The target, a YcfA family protein: MTKIPRSVKPAELVRALKKEGFVVDRQTGSHARLKHPDGRATSIALHPKPVFHGTLRKILKEVDVSVEILQKLLK

The starting binder, a nanobody (VHH): EVQLVESGGGLVQPGRSLTLSCAASGFTSDDISFGWYRQAPGKQRELVAAIGEDDTSYADSVKGRFTISRDNAKNSIYLQMNSLRPEDTALYYCAAYDDDPKKRYWGQGTQVTVSS

Computed backbone of the complex, before any changes:
Amino acid sequence: MTKIPRSVKPAELVRALKKEGFVVDRQTGSHARLKHPDGRATSIALHPKPVFHGTLRKILKEVDVSVEILQKLLK
Amino acid sequence: EVQLVESGGGLVQPGRSLTLSCAASGFTSDDISFGWYRQAPGKQRELVAAIGEDDTSYADSVKGRFTISRDNAKNSIYLQMNSLRPEDTALYYCAAYDDDPKKRYWGQGTQVTVSS
Repeated sequence: MTKIPRSVKPAELVRALKKEGFVVDRQTGSHARLKHPDGRATSIALHPKPVFHGTLRKILKEVDVSVEILQKLLK
Repeated sequence: EVQLVESGGGLVQPGRSLTLSCAASGFTSDDISFGWYRQAPGKQRELVAAIGEDDTSYADSVKGRFTISRDNAKNSIYLQMNSLRPEDTALYYCAAYDDDPKKRYWGQGTQVTVSS
């Protein structure tokens, strides 16, 4: 089982998901809503610290992206 | 009812440009995600570019060469394709997702062939 990364910041996560085809639909205060043309969607809290691993797991589940694919998108 | 109609495909030489258009009609929601997909013979359909209200994203293979845009006054979505390569040869589809009623829509596709 691939270990979830512990150092991914919200901005990096947004950038990675945009490579997967997501776009920022709107940003409301401290959150960005990301949507994909196939209907996948999630919200990401925008802060300077890394995304807590529990939150990252929830986001990856919502967008149906594996840890392996995320690591490739982060590069 | 919702319709997506693509146009602008054709046969072009490598290095040239094409602009694809997608006329969108019948949407009642303002929460619509649009994208361009392509499918080459023997390959799976792949997302090329996506556009939301103020943001865009691109597949790595087209980044820097293709530009997606929209004109809300004309209800149209465009794909400007520059520096075309033979590997860009594919059937190009306009796609949309309407979050209410949570439905995906596809156009009929327009063929782009890049060959000398």

The site spans the target's helical residues Lys18 to Glu20, a loop at Gly21 and Phe22, a strand from Val23 to Asp25, and the stretch from Lys35 to Gly39, with Pro37 in its loop. Numbering is sequential along each chain and follows no antibody scheme. All structures and effects on binding here come from computational prediction, not measurement.

## Round 1: G52I

True or false: G52I would raise the binder's affinity. False; predicted affinity falls sharply.

The binder's Gly52, in CDR2, only grazes the target's Val23. With isoleucine there, the binder cannot be placed reliably on the target. A branched side chain may be hard to fit in these surroundings. The starting design remains the running best.

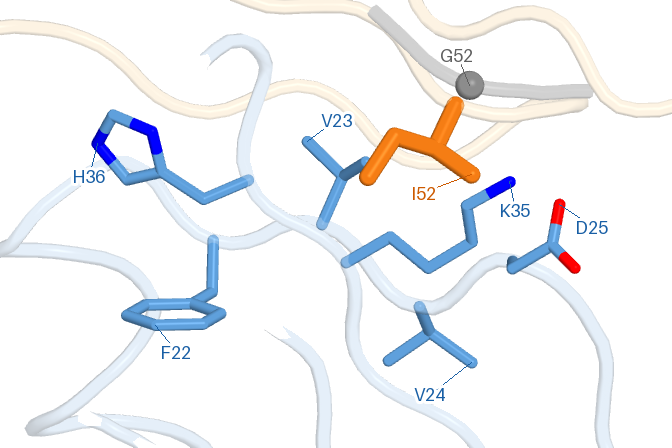
G52I laid onto the earlier design's pose, with the old residue in gray, the new in orange and target residues, including Val23 and Asp25, in blue. Dashes in these pictures mark polar contacts in a single prediction; the discussion ignores those that don't recur across predictions.

## Round 2: Y97R

Does Y97R leave binding intact? No, it is predicted to impair binding severely.

Tyr97, in CDR3, rests against the target's Pro37, Asp38 and Gly39, whereas the arginine variant has no dependable binding position. Aromatic rings pack well against proline, and a flexible, charged chain is probably a poor substitute. Tyr97 stays.

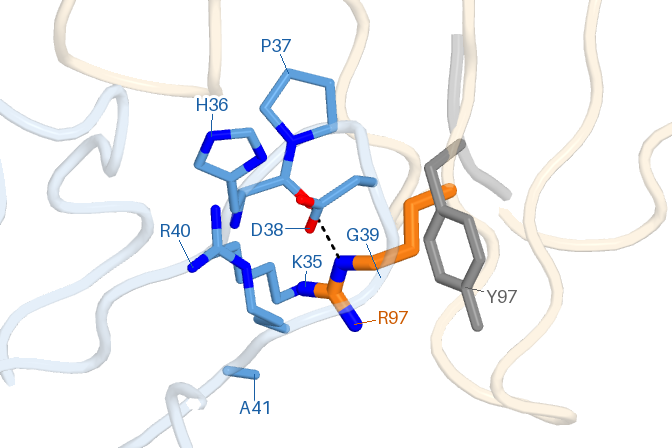
Y97R beside the target's Pro37, Asp38 and Gly39.

## Round 3: E53N

Could E53N strengthen binding? Yes, predicted binding improves, and this variant becomes the running best.

CDR2 position 53 makes only marginal contact with the target's Asp25 before and after, so contacts alone do not explain the gain. Removing a negative charge near that aspartate plausibly eases repulsion.

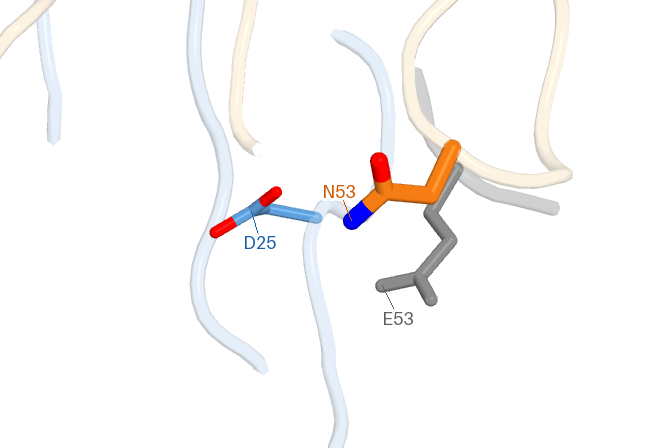
E53N beside the target's Asp25.

## Round 4: G52I

With the binder's Asn53 in place, would a G52I variant be preferred? No, the running best is predicted to bind far better.

Glycine's faint contact with the target's Val23 again gives way to an uncertain complex. Neutralizing the neighbouring position is evidently not enough to accommodate isoleucine.

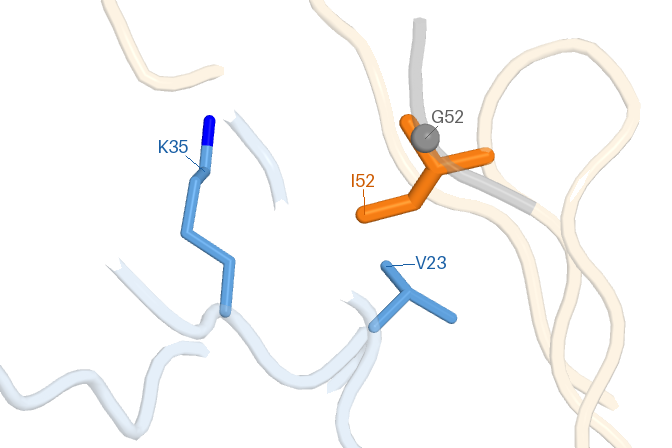
G52I with the target's Val23 and Lys35.

## Round 5: S57W+Y97H

What is the expected effect of S57W+Y97H? It is expected to diminish binding greatly.

Ser57, in CDR2, lies against the target's Lys18 and Gly21 and hydrogen-bonds to the backbone of Gly21 and Phe22. The variant yields no trustworthy complex. Tryptophan may crowd this loop, and histidine may cover the target's Pro37 less well than tyrosine, but the effects cannot be separated. Neither mutation is kept.

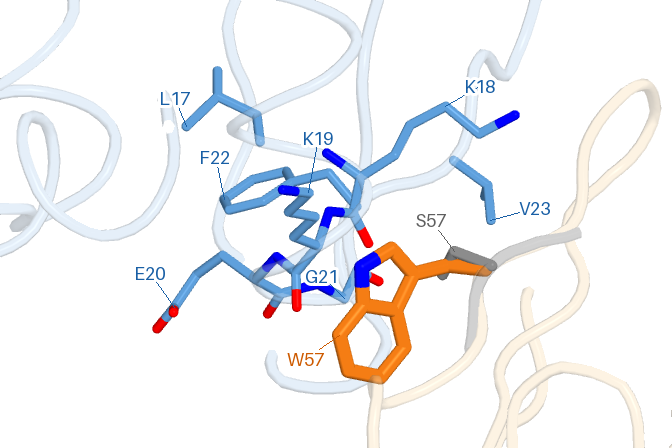
S57W laid onto the earlier design's pose, near the target's Lys18, Gly21 and Phe22.

## Round 6: F34Y+S57G

Does binding go down after F34Y+S57G? Yes, predicted binding drops steeply, and the pair is set aside.

Phe34, in CDR1, just brushes the target's Pro37, and tyrosine adds a hydroxyl to its ring. Glycine at binder position 57 removes a hydroxyl suited to bonding with the target's backbone. Without a reliable structure, neither mutation can be singled out.

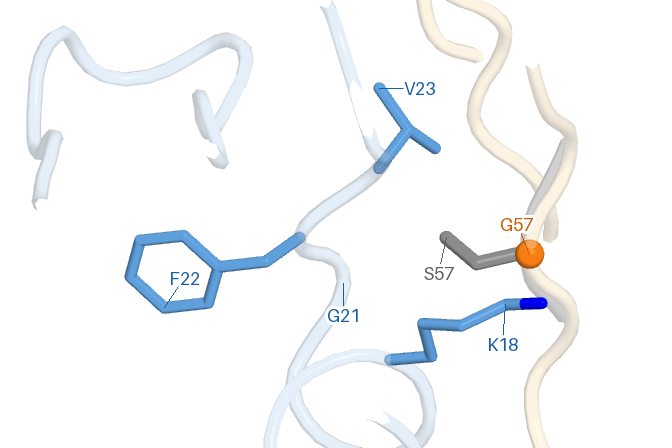
S57G with the target's Lys18, Gly21 and Phe22.

## Round 7: G52T+S57D

True or false: G52T+S57D would boost affinity. False; computed affinity is far below that of the running best.

Threonine adds a branch near the target's Val23, while aspartate replaces the serine bonded to the target's Gly21 and Phe22. The new contacts are uncertain. One possible cost is that a charged aspartate side chain cannot donate a hydrogen bond as serine can.

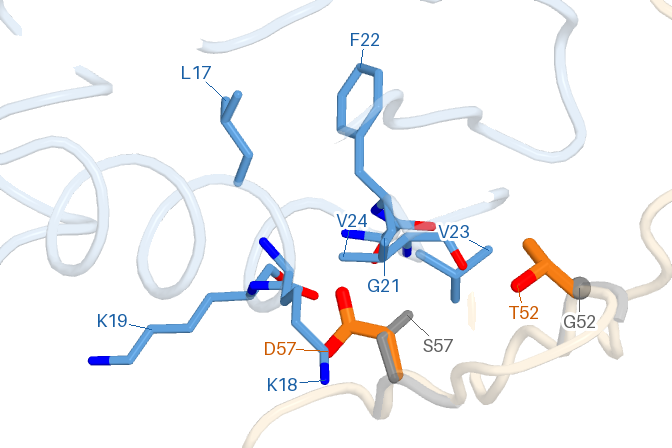
G52T+S57D laid onto the earlier design's pose, near the target's Lys18, Gly21 and Val23.

## Round 8: G52V

Does binding survive G52V? No, it is predicted to suffer badly, so glycine stays.

The light touch on the target's Val23 is replaced by no clear binding arrangement. Valine is smaller than isoleucine but also branches next to the backbone, which may pose the same difficulty in this version of the binder.

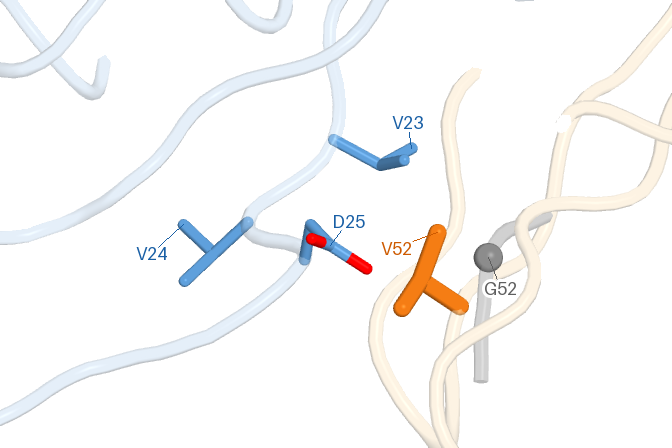
G52V beside the target's Val23, Val24 and Asp25.

## Round 9: D55L

Could D55L tighten binding? No, it is predicted to weaken binding greatly.

Asp55, in CDR2, forms a salt bridge with the target's Lys18, sits against Val23 and Val24, and hydrogen-bonds to the Val24 backbone. A leucine side chain can make neither polar interaction, which probably explains why the variant finds no convincing position. Asp55 is retained.

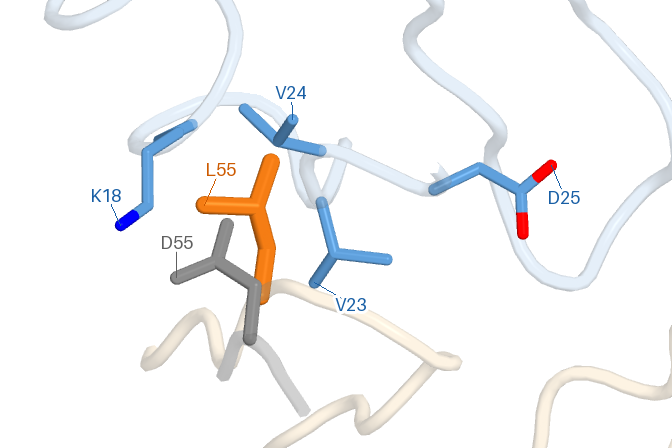
D55L laid onto the earlier design's pose, near the target's Lys18, Val23 and Val24.

## Round 10: A50E

Would the A50E variant engage the target better than the running best? No, the prediction strongly favors the running best.

Ala50, in CDR2, sets its methyl group against the target's Pro37. With glutamate, the complex is poorly defined. A long, charged side chain likely suits this close, nonpolar contact badly.

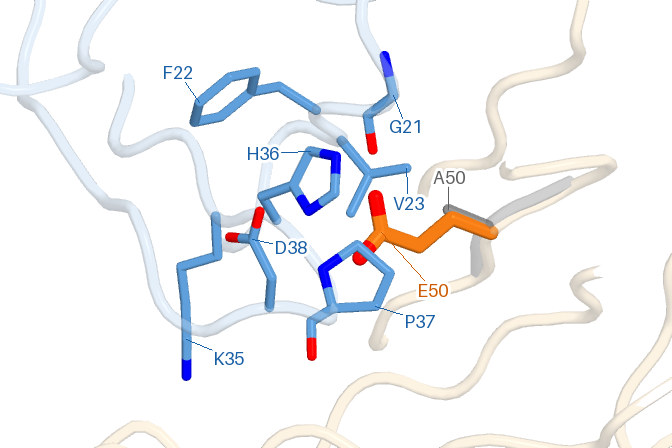
A50E laid onto the earlier design's pose, near the target's His36 and Pro37.

## Round 11: G52L+S57F

What should we expect from G52L+S57F? A large loss of predicted binding, so neither mutation is carried forward.

Two small CDR2 residues become bulky and hydrophobic, and no reliable complex emerges. Phenylalanine may disrupt the hydrogen bonds to the target's Gly21 and Phe22, although leucine near the target's Val23 could also contribute.

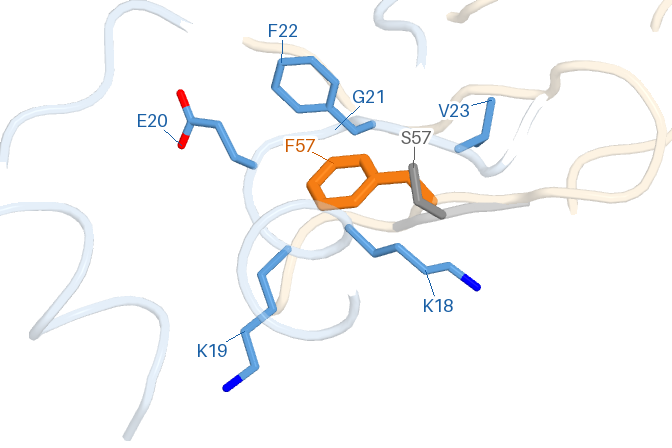
S57F laid onto the earlier design's pose, near the target's Lys18, Gly21 and Phe22.

## Round 12: S57G

Does binding fall with S57G alone? Yes, modelled binding falls far below the running best.

Serine's contacts with the target's Lys18, Gly21 and Phe22 give way to an uncertain placement. Glycine cannot crowd anything, so the likelier causes are the missing hydroxyl or a looser backbone. This mutation alone could account for the loss in round 6.

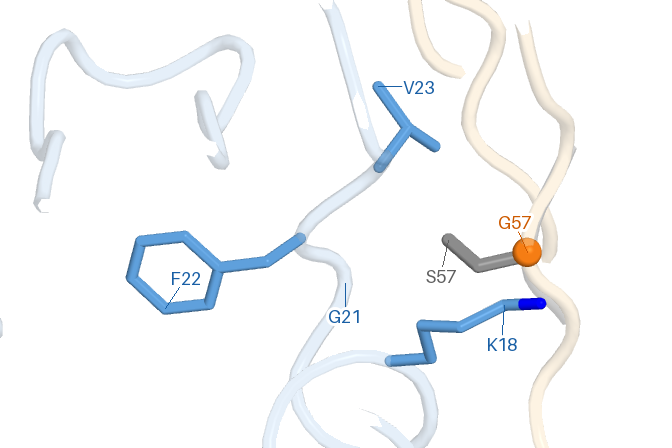
S57G beside the target's Lys18 and Gly21 to Val23.

## Round 13: G35Y

True or false: G35Y would increase affinity. False; predicted affinity drops heavily.

The binder's Gly35, in CDR1, scarcely reaches the target's Pro37, and the tyrosine variant cannot be positioned with confidence. There may be too little room for a ring here. Gly35 stays.

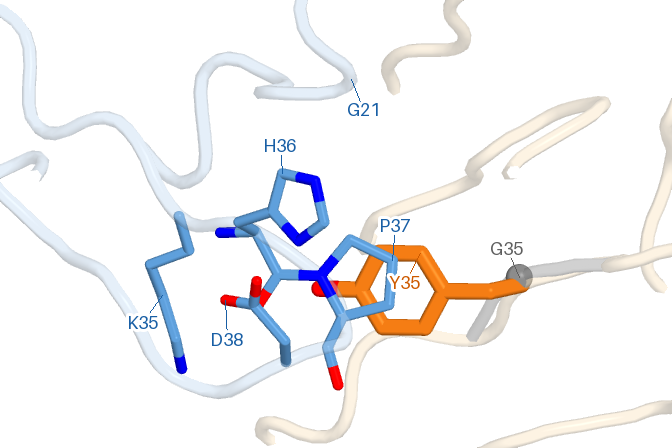
G35Y laid onto the earlier design's pose, near the target's His36, Pro37 and Asp38.

## Round 14: S33T

Does S33T leave binding intact? Yes, and it greatly improves predicted binding, giving a new running best that also carries E53N.

Ser33, in CDR1, only skims the target's Lys35, His36 and Pro37, whereas Thr33 packs against His36 and Pro37. Threonine keeps the hydroxyl and adds a methyl group, which probably fills a small gap beside those rings.

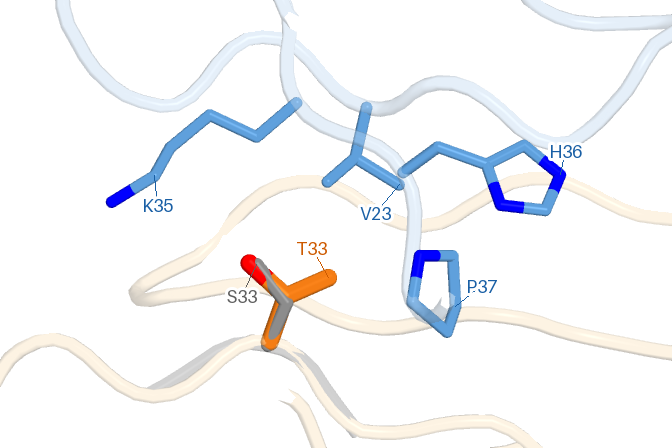
S33T with the target's Lys35, His36 and Pro37.

## Round 15: F34Y+G52I

Could F34Y+G52I boost binding? Yes, predicted binding improves, and both mutations join the running best.

The binder's Ile52 now packs against the target's Val23 and Asp25, while its Tyr34, like the phenylalanine before it, hardly meets the target's Pro37. Elsewhere in the binder, Asn53 gains a hydrogen bond to the target's Asp25 backbone, Asp99 gains a salt bridge with the target's Lys35, and Asp55 loses its packing on the target's Val23.

The new packing suggests a role for isoleucine, but the credit belongs to the pair. Compared with round 4, the binder has both Thr33 and Tyr34, and either or both may help Ile52 fit.

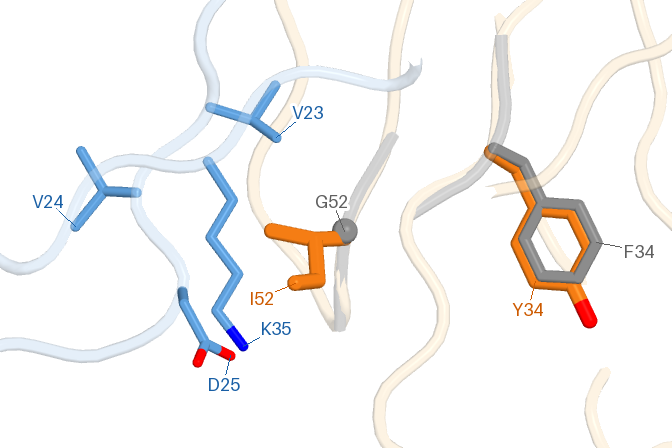
F34Y+G52I with the target's Val23, Asp25 and Lys35.

## Round 16: T56I+Y58K

Would T56I+Y58K be preferred over the running best? No, the running best is predicted to bind better and is retained.

In CDR2, position 56 keeps its backbone hydrogen bond to the target's Lys18. Tyr58 grazes the target's Lys18 and Lys19, Lys58 grazes only Lys19, and the binder's Ser57 gains packing on the target's Gly21. These small shifts do not explain the loss. A new positive charge near two lysines may be unfavorable, but neither mutation is tested alone.

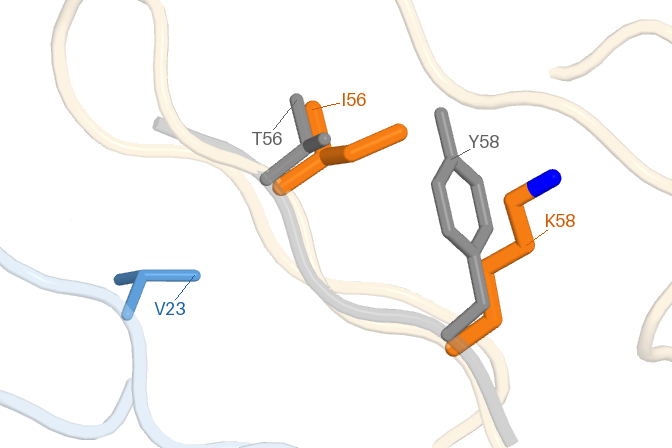
T56I+Y58K with the target's Val23.

## What the target wants

The best design overall carries S33T+F34Y+G52I+E53N. It is predicted to bind far better than the start, with moderate confidence in the modelled interface.

Its sequence: EVQLVESGGGLVQPGRSLTLSCAASGFTSDDITYGWYRQAPGKQRELVAAIINDDTSYADSVKGRFTISRDNAKNSIYLQMNSLRPEDTALYYCAAYDDDPKKRYWGQGTQVTVSS

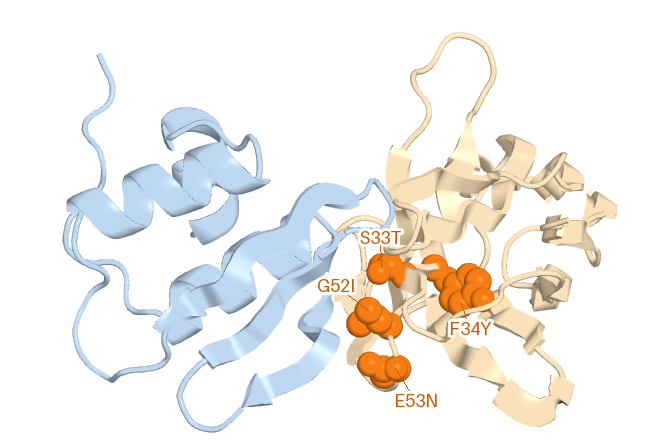
The final complex, with the target in pale blue, the binder in pale orange and the side chains that differ from the start as orange spheres.

The predictions favor a close fit around the target's Pro37, supplied by the binder's Thr33, framework Leu47, small Ala50 and aromatic Tyr97. Along the target's Lys18 to Asp25, they favor short polar side chains: Ser57 for hydrogen bonds to the backbone, Asp55 for the salt bridge, and neutral Asn53 over glutamate. The binder's Asp31 and Asp99 pair with the target's Lys35, and its Arg104 rests on the target's Asp38, though these three and Leu47 are never varied.

The predictions disfavor replacing the binder's Ser57, or introducing leucine at 55, glutamate at 50, arginine at 97, tyrosine at 35, or T56I+Y58K together. Hydrophobic Ile52 is favored only alongside Thr33 and Tyr34, so a mutation that fares poorly in one setting can be worth revisiting after other positions change.